Side-chain replacements in a minibinder against Brachybacterium adenylyl-sulfate kinase

The binder covered a surface of Brachybacterium adenylyl-sulfate kinase formed by several helices and neighbouring loops, where exposed hydrophobic side chains lay among charged ones. All structures and binding outcomes described here were computed, and none was measured.

Target sequence: MTPPPARTPLVVIAGPLAAGKSAVSRRLADSLRAEGHQLALVELDQIADMARPTLPDWADAHRIFAAVTAQWLEAGLDLVIAESVSDRAEHDRMLRSVPAGTPALTVDLTCEVETALGRAQADSTRGLSRDEGFLRRAHARWAEELPQIPADLLLDSGTTSIDESAQQIRTLVEGRLGR

Starting binder, 94 residues: GESPVDKASRLAREALERLRNNASGVPVPPEIIKTAEDALPFLEKGPEASPPMTPLQAQAALKRVGEAGPDNPDAQAFVDAATDILINKYGSRR

Predicted starting complex, target first:
């Protein structure tokens, strides 16, 4: 007796600027692929980068990001990872955009602002987030939003390594994949 | 209710009005008031605003306002509110 095919699950990575979301999500994707899983990693920054040199309003990037994520959820993959959302409105838009019945998990990845600032200032590829005032304000706003974004897992990237963070997310996902 | 961007815009305009009127009594150079006045139309309206700016140029303007008025509560309130507009409309992932 064969159970019906499971609907492709979604993992949403949430967190503030420079919290390590990209590194963790890429490590998660790499480890799952090494075990033979087919997945898509959808990165908001890659979506926004398509509109170089200037995106007139990041609202377009967020909308397209949600649409691309929804399309990959229909492709018969084992998993889709969406990195990232940064507030409740983006989280809600993502969840409204995906196919009905999609099993969704949210991972909140955060860190102390001082850790994020060190990372941002050491990264010459960053723009607005390299500025101390900008980054501190963004983290203060994240702290206000965090209680309102549902979390299936909360990680602190300043105290949990990239490998350990990816492993904890993998364990959570495997419990929901039914494998 | 009032969206986060609309709230930030309202707070920025209110702070700028107080800054123009020297409501705090803490002086800032007149060119700093103009720097704030030039940045706000871009932050609210985007690239069609006058004078034209990029998000990085607007951020640099906000930094100048904040550094010139460290003890001026209206300058600081303006920077906070205007930075919220940057985050919500132009938020860089890099």
């Amino acid at each position: 007796m064969t159970p019906p095919p499971a609907r492709t699950p979604l993992v949403v990575i949430a967190g503030p600027l420079a919290a390590g979301k990209s590194a963790v999500s890429r490590r998660l994707a790499d480890s799952l692929r090494a075990e033979g899983h087919q997945l898509a990693l959808v990165e908001l920054d890659q979506i926004a980068d398509m509109a170089r040199p200037t995106l007139p309003d990041w609202a377009d990037a967020h909308r397209i990001f949600a649409a691309v994520t929804a399309q990959w959820l229909e492709a018969g993959l084992d998993l889709v990872i969406a990195e990232s959302v940064s507030d409740r409105a983006e989280h809600d838009r993502m969840l409204r955009s995906v196919p009905a019945g999609t099993p969704a998990l949210t991972v909140d990845l955060t860190c102390e602002v001082e850790t994020a600032l060190g990372r941002a200032q050491a990264d010459s590829t960053r723009g607005l987030s390299r500025d101390e005032g900008f980054l501190r304000r963004a983290h203060a706003r994240w702290a206000e939003e965090l209680p309102q974004i549902p979390a299936d897992l909360l990680l602190d990237s300043g105290t949990t390594s990239i490998d350990e963070s990816a492993q904890q997310i993998r364990t959570l996902v495997e419990g929901r994949l039914g494998r | 209710g009032e969206s986060p961007v609309d709230k930030a815009s309202r707070l920025a305009r209110e702070a700028l009005e107080r800054l123009r009127n020297n409501a705090s009594g803490v002086p800032v150079p007149p060119e700093i008031i103009k720097t704030a006045e030039d940045a706000l139309p871009f932050l609210e309206k985007g690239p069609e605003a006058s004078p034209p700016m990029t998000p990085l140029q607007a951020q640099a303007a906000l930094k100048r306002v904040g550094e010139a008025g460290p003890d001026n509560p209206d300058a600081q309130a303006f920077v906070d509110a205007a930075t919220d507009i940057l985050i919500n409309k132009y938020g860089s992932r890099r």

The binder met the target through its third and fourth helices and its C-terminal tail. Each design was made from, and compared with, the best one so far, called the parent.

Asp84Thr altered a residue on the binder's fourth helix that formed salt bridges with target Arg137 and Arg141. Predicted binding deteriorated, and the complex could not be modelled reliably. Neutral threonine presumably could not stand in for a carboxylate between these arginines.

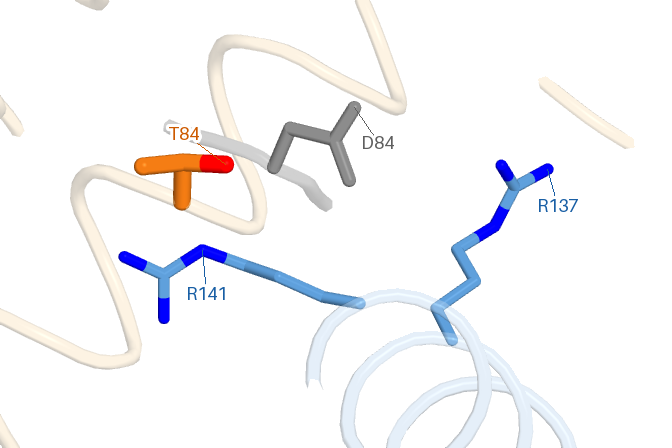
Asp84Thr beside target Arg137 and Arg141, with the old side chain in gray, the new one in orange and target residues in blue. In every panel, a dashed line is a polar contact in that particular model; the text follows the consensus of the predictions, so the two can differ.

Leu86Ile changed a residue on the same helix that rested against target Phe134. Here, modelled binding got worse. Isoleucine still touched Phe134, so the contacts did not explain the loss, although a β-branched side chain generally suits a helix less well.

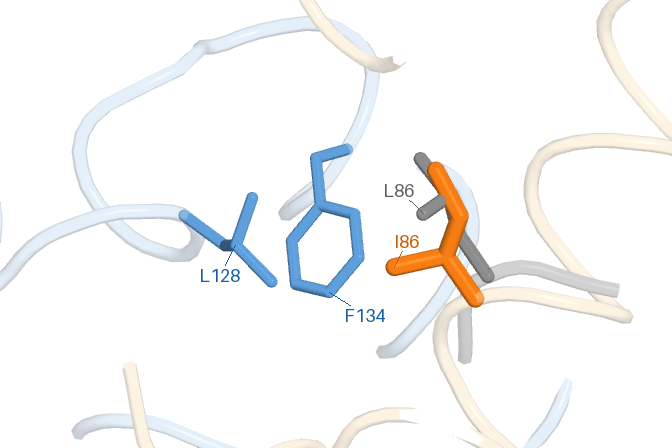
Leu86Ile with target Leu128 and Phe134.

Asp80His + Ser92Phe replaced a fourth-helix aspartate that grazed target Arg137 and a tail serine that lay against target Leu128. The variant was predicted to lose much affinity. No dependable pose emerged; lost negative charge or added bulk in the tail could have been responsible.

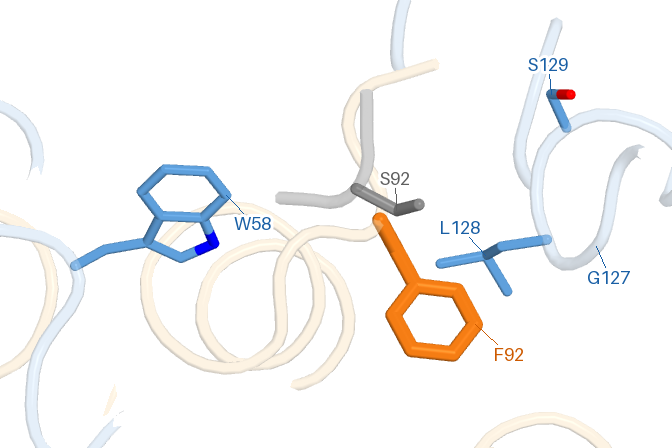
Ser92Phe with target Trp58, Gly127, Leu128 and Ser129.

Lys63Asp + Asp80Arg reversed the charges of a third-helix lysine that brushed target Asp131 and the aspartate near target Arg137. The computed result was less tight binding. Binder Asp63 paired with target Arg137 and binder Arg80 with target Glu144, but Asp63 also sat near the like charge of target Asp131. Binder Gln59 shifted from target Leu128 and Asp131 to Phe134. The new salt bridges apparently did not repay the repulsion and rearrangement.

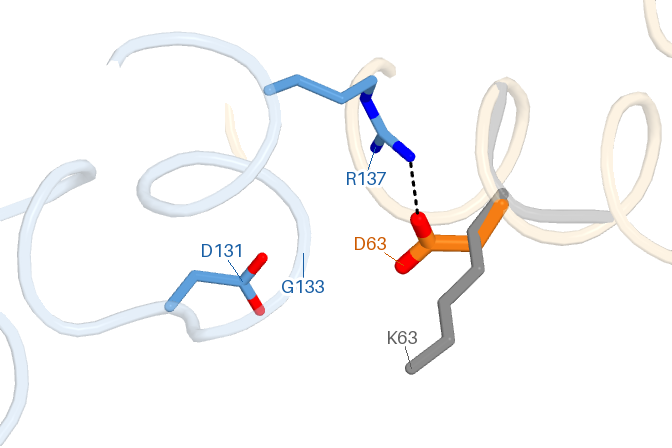
Lys63Asp with target Asp131, Gly133 and Arg137, the old binder overlaid on the new pose.

Ile87Glu changed a fourth-helix residue nestled against target Phe134, Arg137 and Ala138. Predicted binding deteriorated sharply, and no reliable complex was obtained. Despite the nearby arginines, this spot seemed to need a hydrophobic side chain, probably because covering a phenyl ring and an alanine would strip water from a carboxylate.

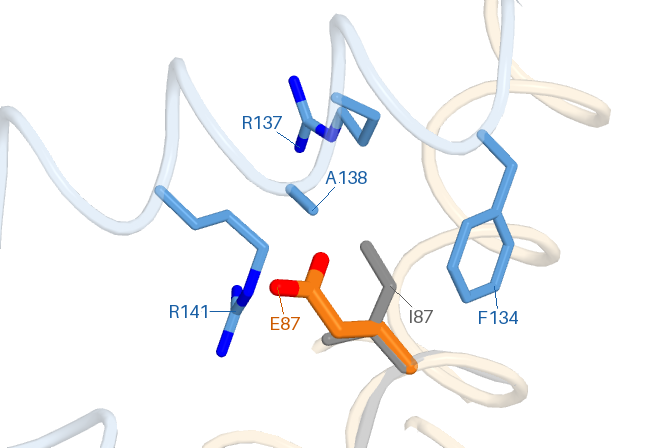
Ile87Glu overlaid on the parent's pose, with target Phe134, Arg137, Ala138 and Arg141.

Thr83Ile + Asp84Glu replaced a threonine that touched target Phe134 and Arg137, along with the adjacent aspartate that paired with Arg137 and Arg141. Modelled binding got much worse, and the binder's placement became uncertain. The charge was preserved but both side chains grew, suggesting a tight fit, though neither replacement could be blamed alone.

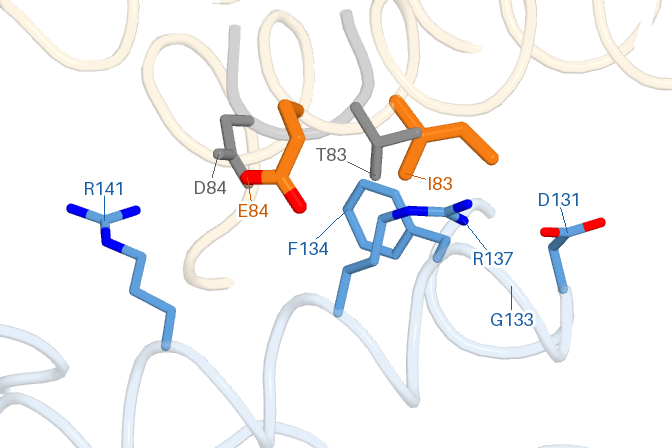
Thr83Ile + Asp84Glu with target Phe134, Arg137 and Arg141.

Pro47Tyr + Gln59Thr changed a loop proline at the fringe of target Pro56 and a third-helix glutamine that lay against target Leu128 and Asp131, hydrogen bonding to the Leu128 backbone. The variant was expected to keep about the parent's affinity. Tyr47 found no lasting partner, Thr59 retained only Asp131, and binder Arg94 left target Arg126. The glutamine's hydrogen bond thus appeared dispensable, but the starting design remained the parent.

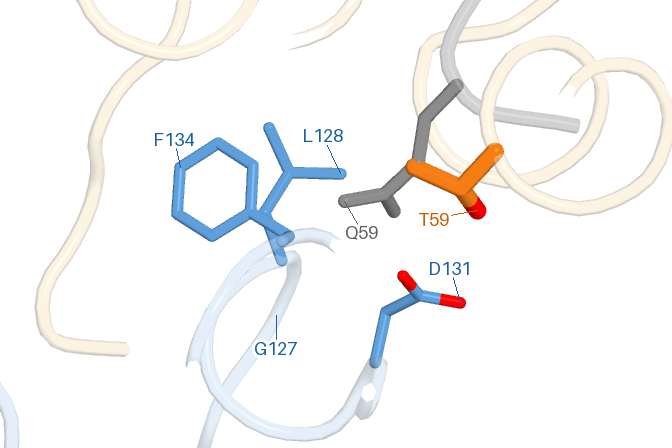
Gln59Thr with target Gly127, Leu128, Asp131 and Phe134.

Pro4Lys + Leu86Asn replaced a first-helix proline that skimmed target Arg141 and the leucine on target Phe134. The pair left the binder with tighter predicted binding and was carried forward. Lys4 formed a salt bridge with target Asp87, and Asn86 touched both target Leu128 and Phe134. Binder Asp80 settled against target Arg137, while binder Gln59 gained Phe134 and lost its hydrogen bond to Leu128. The new charge pair was a plausible source of the gain, but the two replacements were not separated.

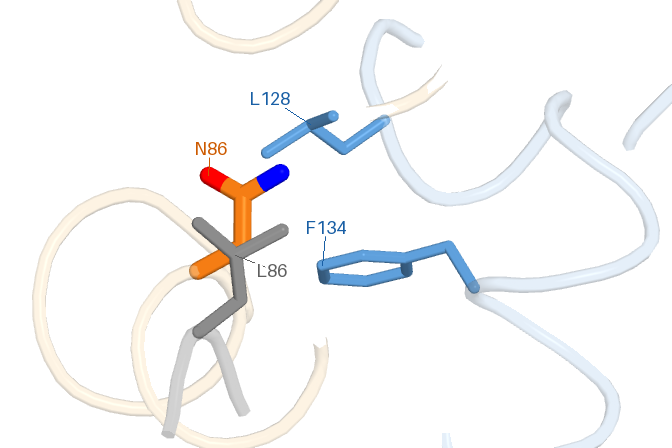
Leu86Asn with target Leu128 and Phe134.

Tyr90Ala + Ser92Asn changed a fourth-helix tyrosine that only grazed target Trp58 and Leu128, and the tail serine, now loosely adjacent to target Leu17, Trp58 and Phe134. Predicted binding deteriorated. Yet Asn92 lay against target Leu44 and hydrogen bonded to target Ser84 and Ser86, Ala90 kept the same marginal contacts, and binder Asp84 and Asn88 gained contacts with target Arg141. These changes did not account for the loss; the tyrosine may have supported the binder's own structure.

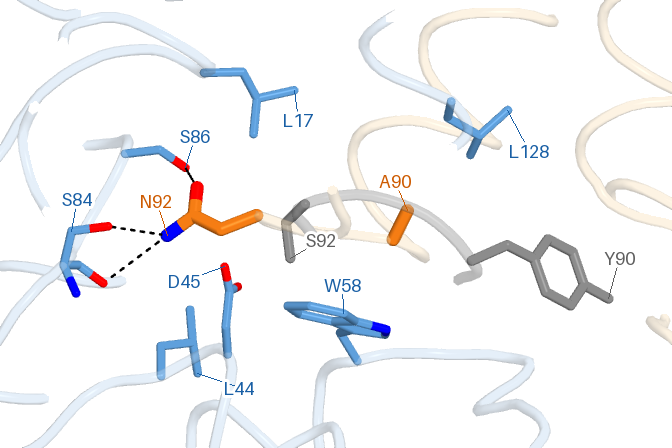
Tyr90Ala + Ser92Asn with target Leu44, Trp58, Ser84, Ser86 and Leu128.

Arg93Met altered a tail residue that rested on target Trp58. In this case, modelled binding stayed about where it was, and the parent was kept. Methionine lay against target Asp45 and Asp49 instead, suggesting that this position did not require a positive charge.

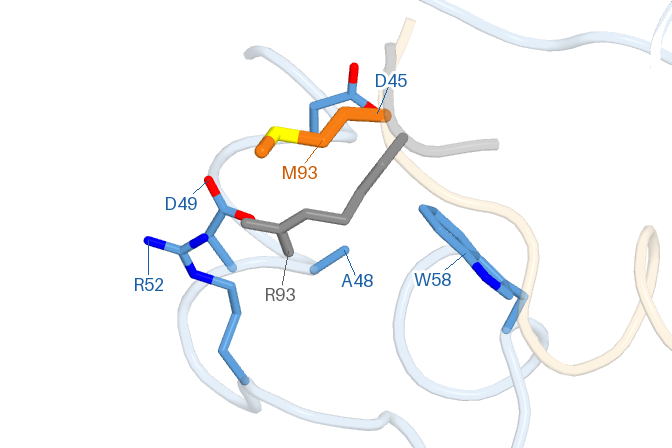
Arg93Met with target Asp45, Asp49 and Trp58.

Gln59Phe replaced the glutamine that now touched target Asp131 and Phe134. The variant was predicted to lose a great deal of affinity, and its pose was unreliable. Since the smaller threonine had been tolerated in an earlier pair, the rigid ring was probably too bulky, or too nonpolar beside Asp131.

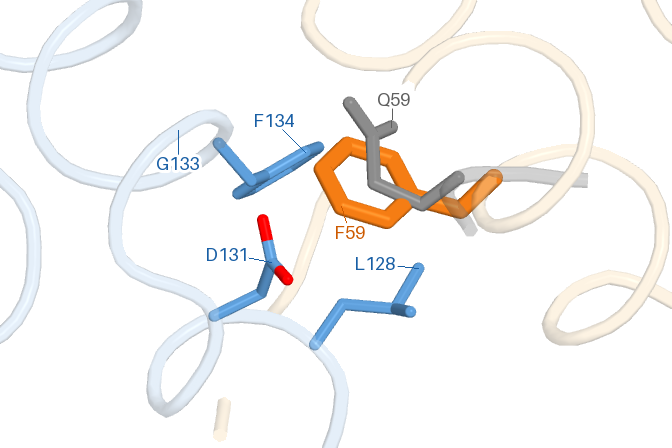
Gln59Phe with target Leu128, Asp131 and Phe134.

Gln59Leu + Arg93Lys changed that glutamine together with the arginine on target Trp58. Computed binding was far less tight, with no well-defined complex. Because position 93 had accepted methionine, leucine was the likelier cause, hinting that position 59 needed a polar group. A contribution from lysine could not be excluded.

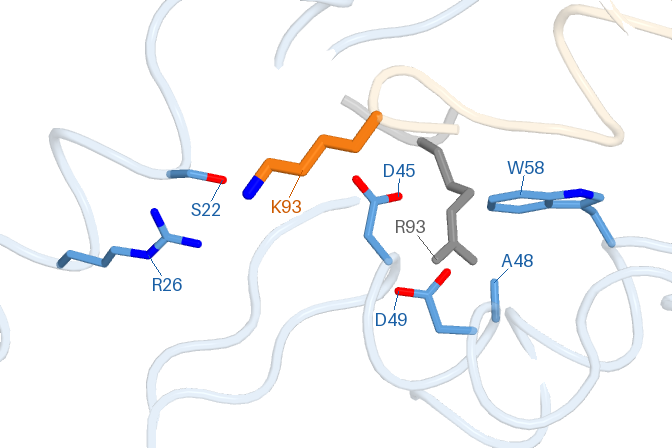
Arg93Lys with target Asp45, Asp49 and Trp58.

Lys4Ser + Asn86Tyr replaced the lysine paired with target Asp87 and the asparagine against target Leu128 and Phe134. Predicted binding deteriorated greatly, and the binder could not be placed with confidence. Serine could not form the salt bridge, and tyrosine may have crowded its neighbours; either could have mattered.

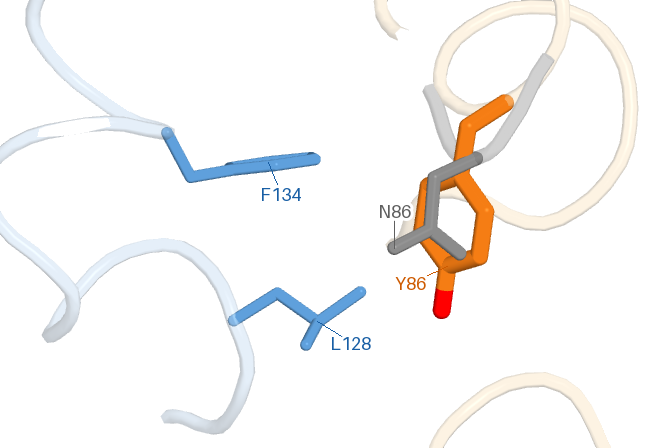
Asn86Tyr with target Leu128 and Phe134.

Lys89Pro + Arg93His changed a lysine late in the fourth helix, in light contact with target residues Leu55 through Trp58, and the arginine on Trp58. For this pair, modelled binding got far worse, and no trustworthy pose resulted. Proline lacks an amide hydrogen and may have distorted the helix leading into the tail, although histidine was not tested alone.

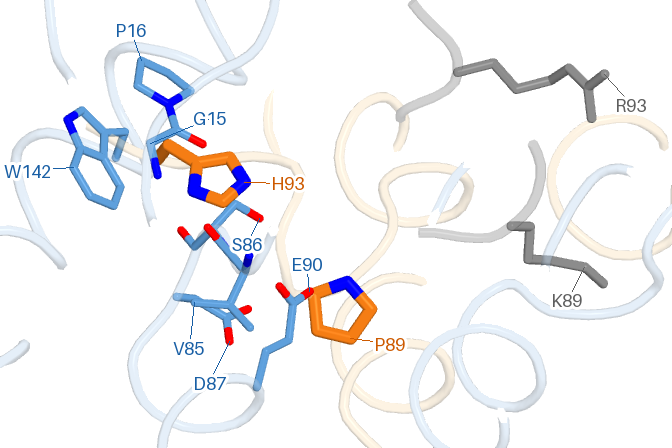
Lys89Pro + Arg93His overlaid on the parent's pose, with target Ser86, Asp87, Glu90 and Trp142.

Pro41Asn + Asn88Glu replaced a second-helix proline with no lasting target contact and a fourth-helix asparagine at the edge of target Asp57 and Trp58. The variant was expected to gain affinity and became the parent. Asn41 remained out of contact, whereas Glu88 formed a salt bridge with target Arg141, against which binder Asp84 and Ile87 now also rested. Fuller engagement of this arginine probably outweighed Glu88's proximity to the like-charged target Asp87, though an indirect effect of Asn41 remained possible.

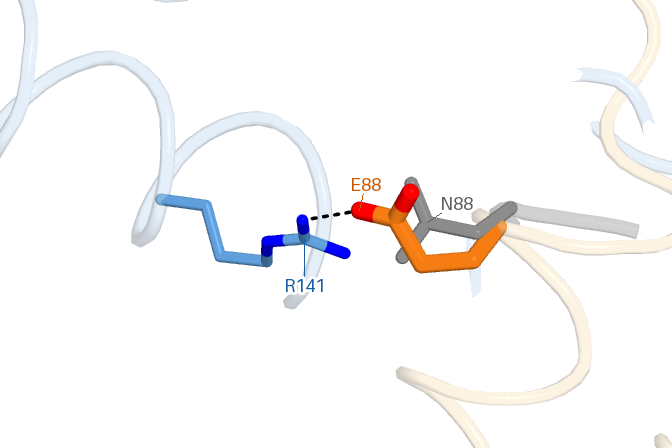
Asn88Glu with target Arg141.

Gly91Ala changed a tail residue whose backbone hydrogen bonded to target Trp58. It left the binder with tighter predicted binding and was carried forward. Alanine kept that bond and added contact with target Phe134. Further along the tail, Ser92 hydrogen bonded to target Asp45, and the backbones of Arg93 and Arg94 bonded to target Lys21 and Ala18, respectively. Binder Asn86 left Phe134, Ile87 left target Arg141, and Glu88 moved clear of target Asp87. The methyl group probably filled a small space and steadied the tail.

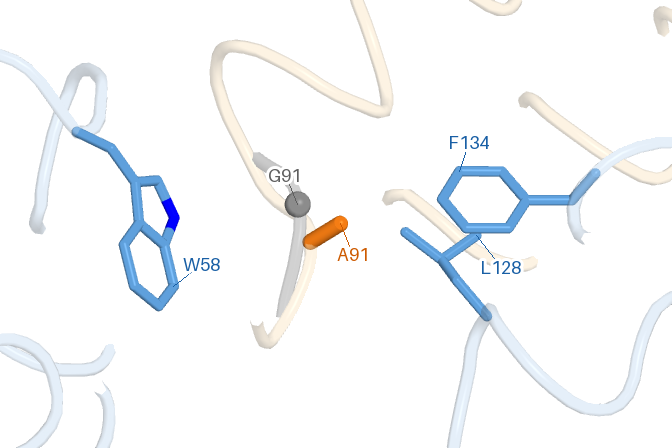
Gly91Ala with target Trp58, Leu128 and Phe134.

Asp84Arg reversed the charge that paired with target Arg137 and Arg141. Predicted binding deteriorated severely. Arg84 reached target Glu144 but lay against the positive Arg141, and binder Asp80 lost contact with Arg137, while binder Asn86 regained target Phe134. As with threonine, losing the carboxylate appeared costly, here compounded by repulsion.

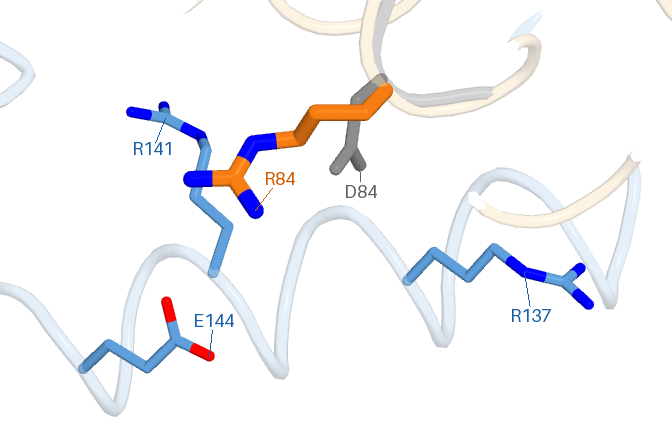
Asp84Arg with target Arg137, Arg141 and Glu144.

Lys89Arg + Ala91Leu replaced two residues whose backbones hydrogen bonded to target Trp58, the alanine also touching target Phe134. Modelled binding got worse. Arg89 bonded to the backbone of target Pro56, and Leu91 lay against target Ala48 and Trp58 instead of Phe134. Binder Ser92 and Arg93 lost their bonds to target Asp45 and Lys21, despite some new contacts elsewhere. Leucine may have been too large for alanine's niche and displaced the tail, but its effect was not isolated.

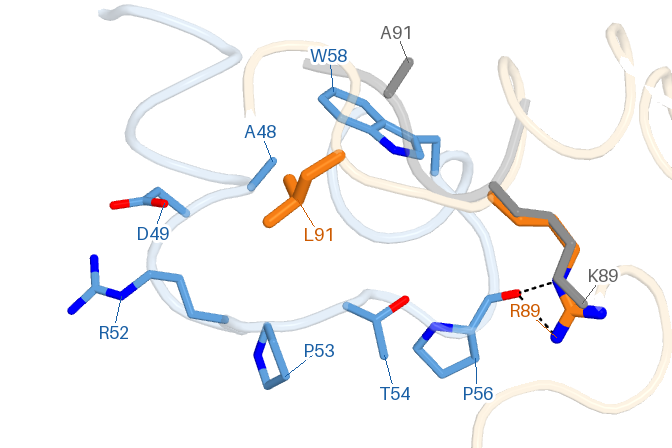
Lys89Arg + Ala91Leu with target Ala48, Pro56 and Trp58.

The best design overall carried Pro4Lys + Pro41Asn + Leu86Asn + Asn88Glu + Gly91Ala. Its interface was modelled with confidence, and it was predicted to bind far better than the starting binder.

Final sequence: GESKVDKASRLAREALERLRNNASGVPVPPEIIKTAEDALNFLEKGPEASPPMTPLQAQAALKRVGEAGPDNPDAQAFVDAATDINIEKYASRR

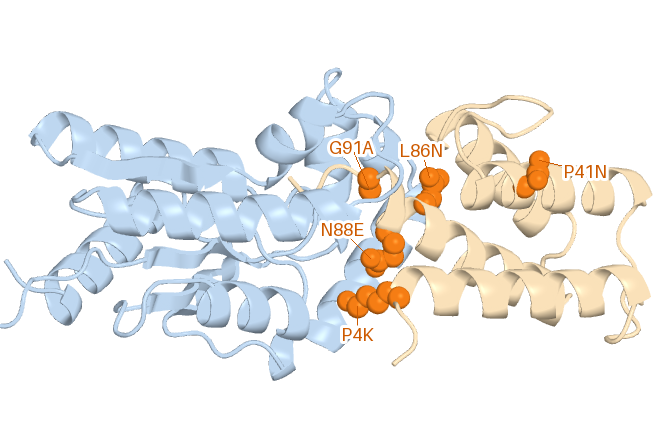
The final complex, with the target in pale blue, the binder in pale orange and side chains that differ from the start as orange spheres.

The predictions favored a binder that covered the target's hydrophobic patch and matched the charges around it. Binder Ile87 and Thr83 sat on target Phe134 and Arg137, with position 87 appearing to need a hydrophobic side chain, while binder Pro55 and Leu56 covered target Leu128. Binder Asp84 paired with target Arg137 and Arg141, supported by Glu88, and binder Lys4 reached target Asp87 and Glu145. Modest polar side chains suited binder positions 59 and 86, and alanine suited position 91, where the tail ran past target Trp58 toward Asp45. Position 93 tolerated methionine.

The predictions disfavored removing or reversing the charge at binder position 84, an acid at 87, a large nonpolar group at 59 and isoleucine at 86. On weaker evidence from paired replacements, they also disfavored proline at 89, loss of Asp80 or Tyr90, and added bulk at 83, 84, 86, 91 or 92. New salt bridges or hydrogen bonds alone did not ensure better predicted binding.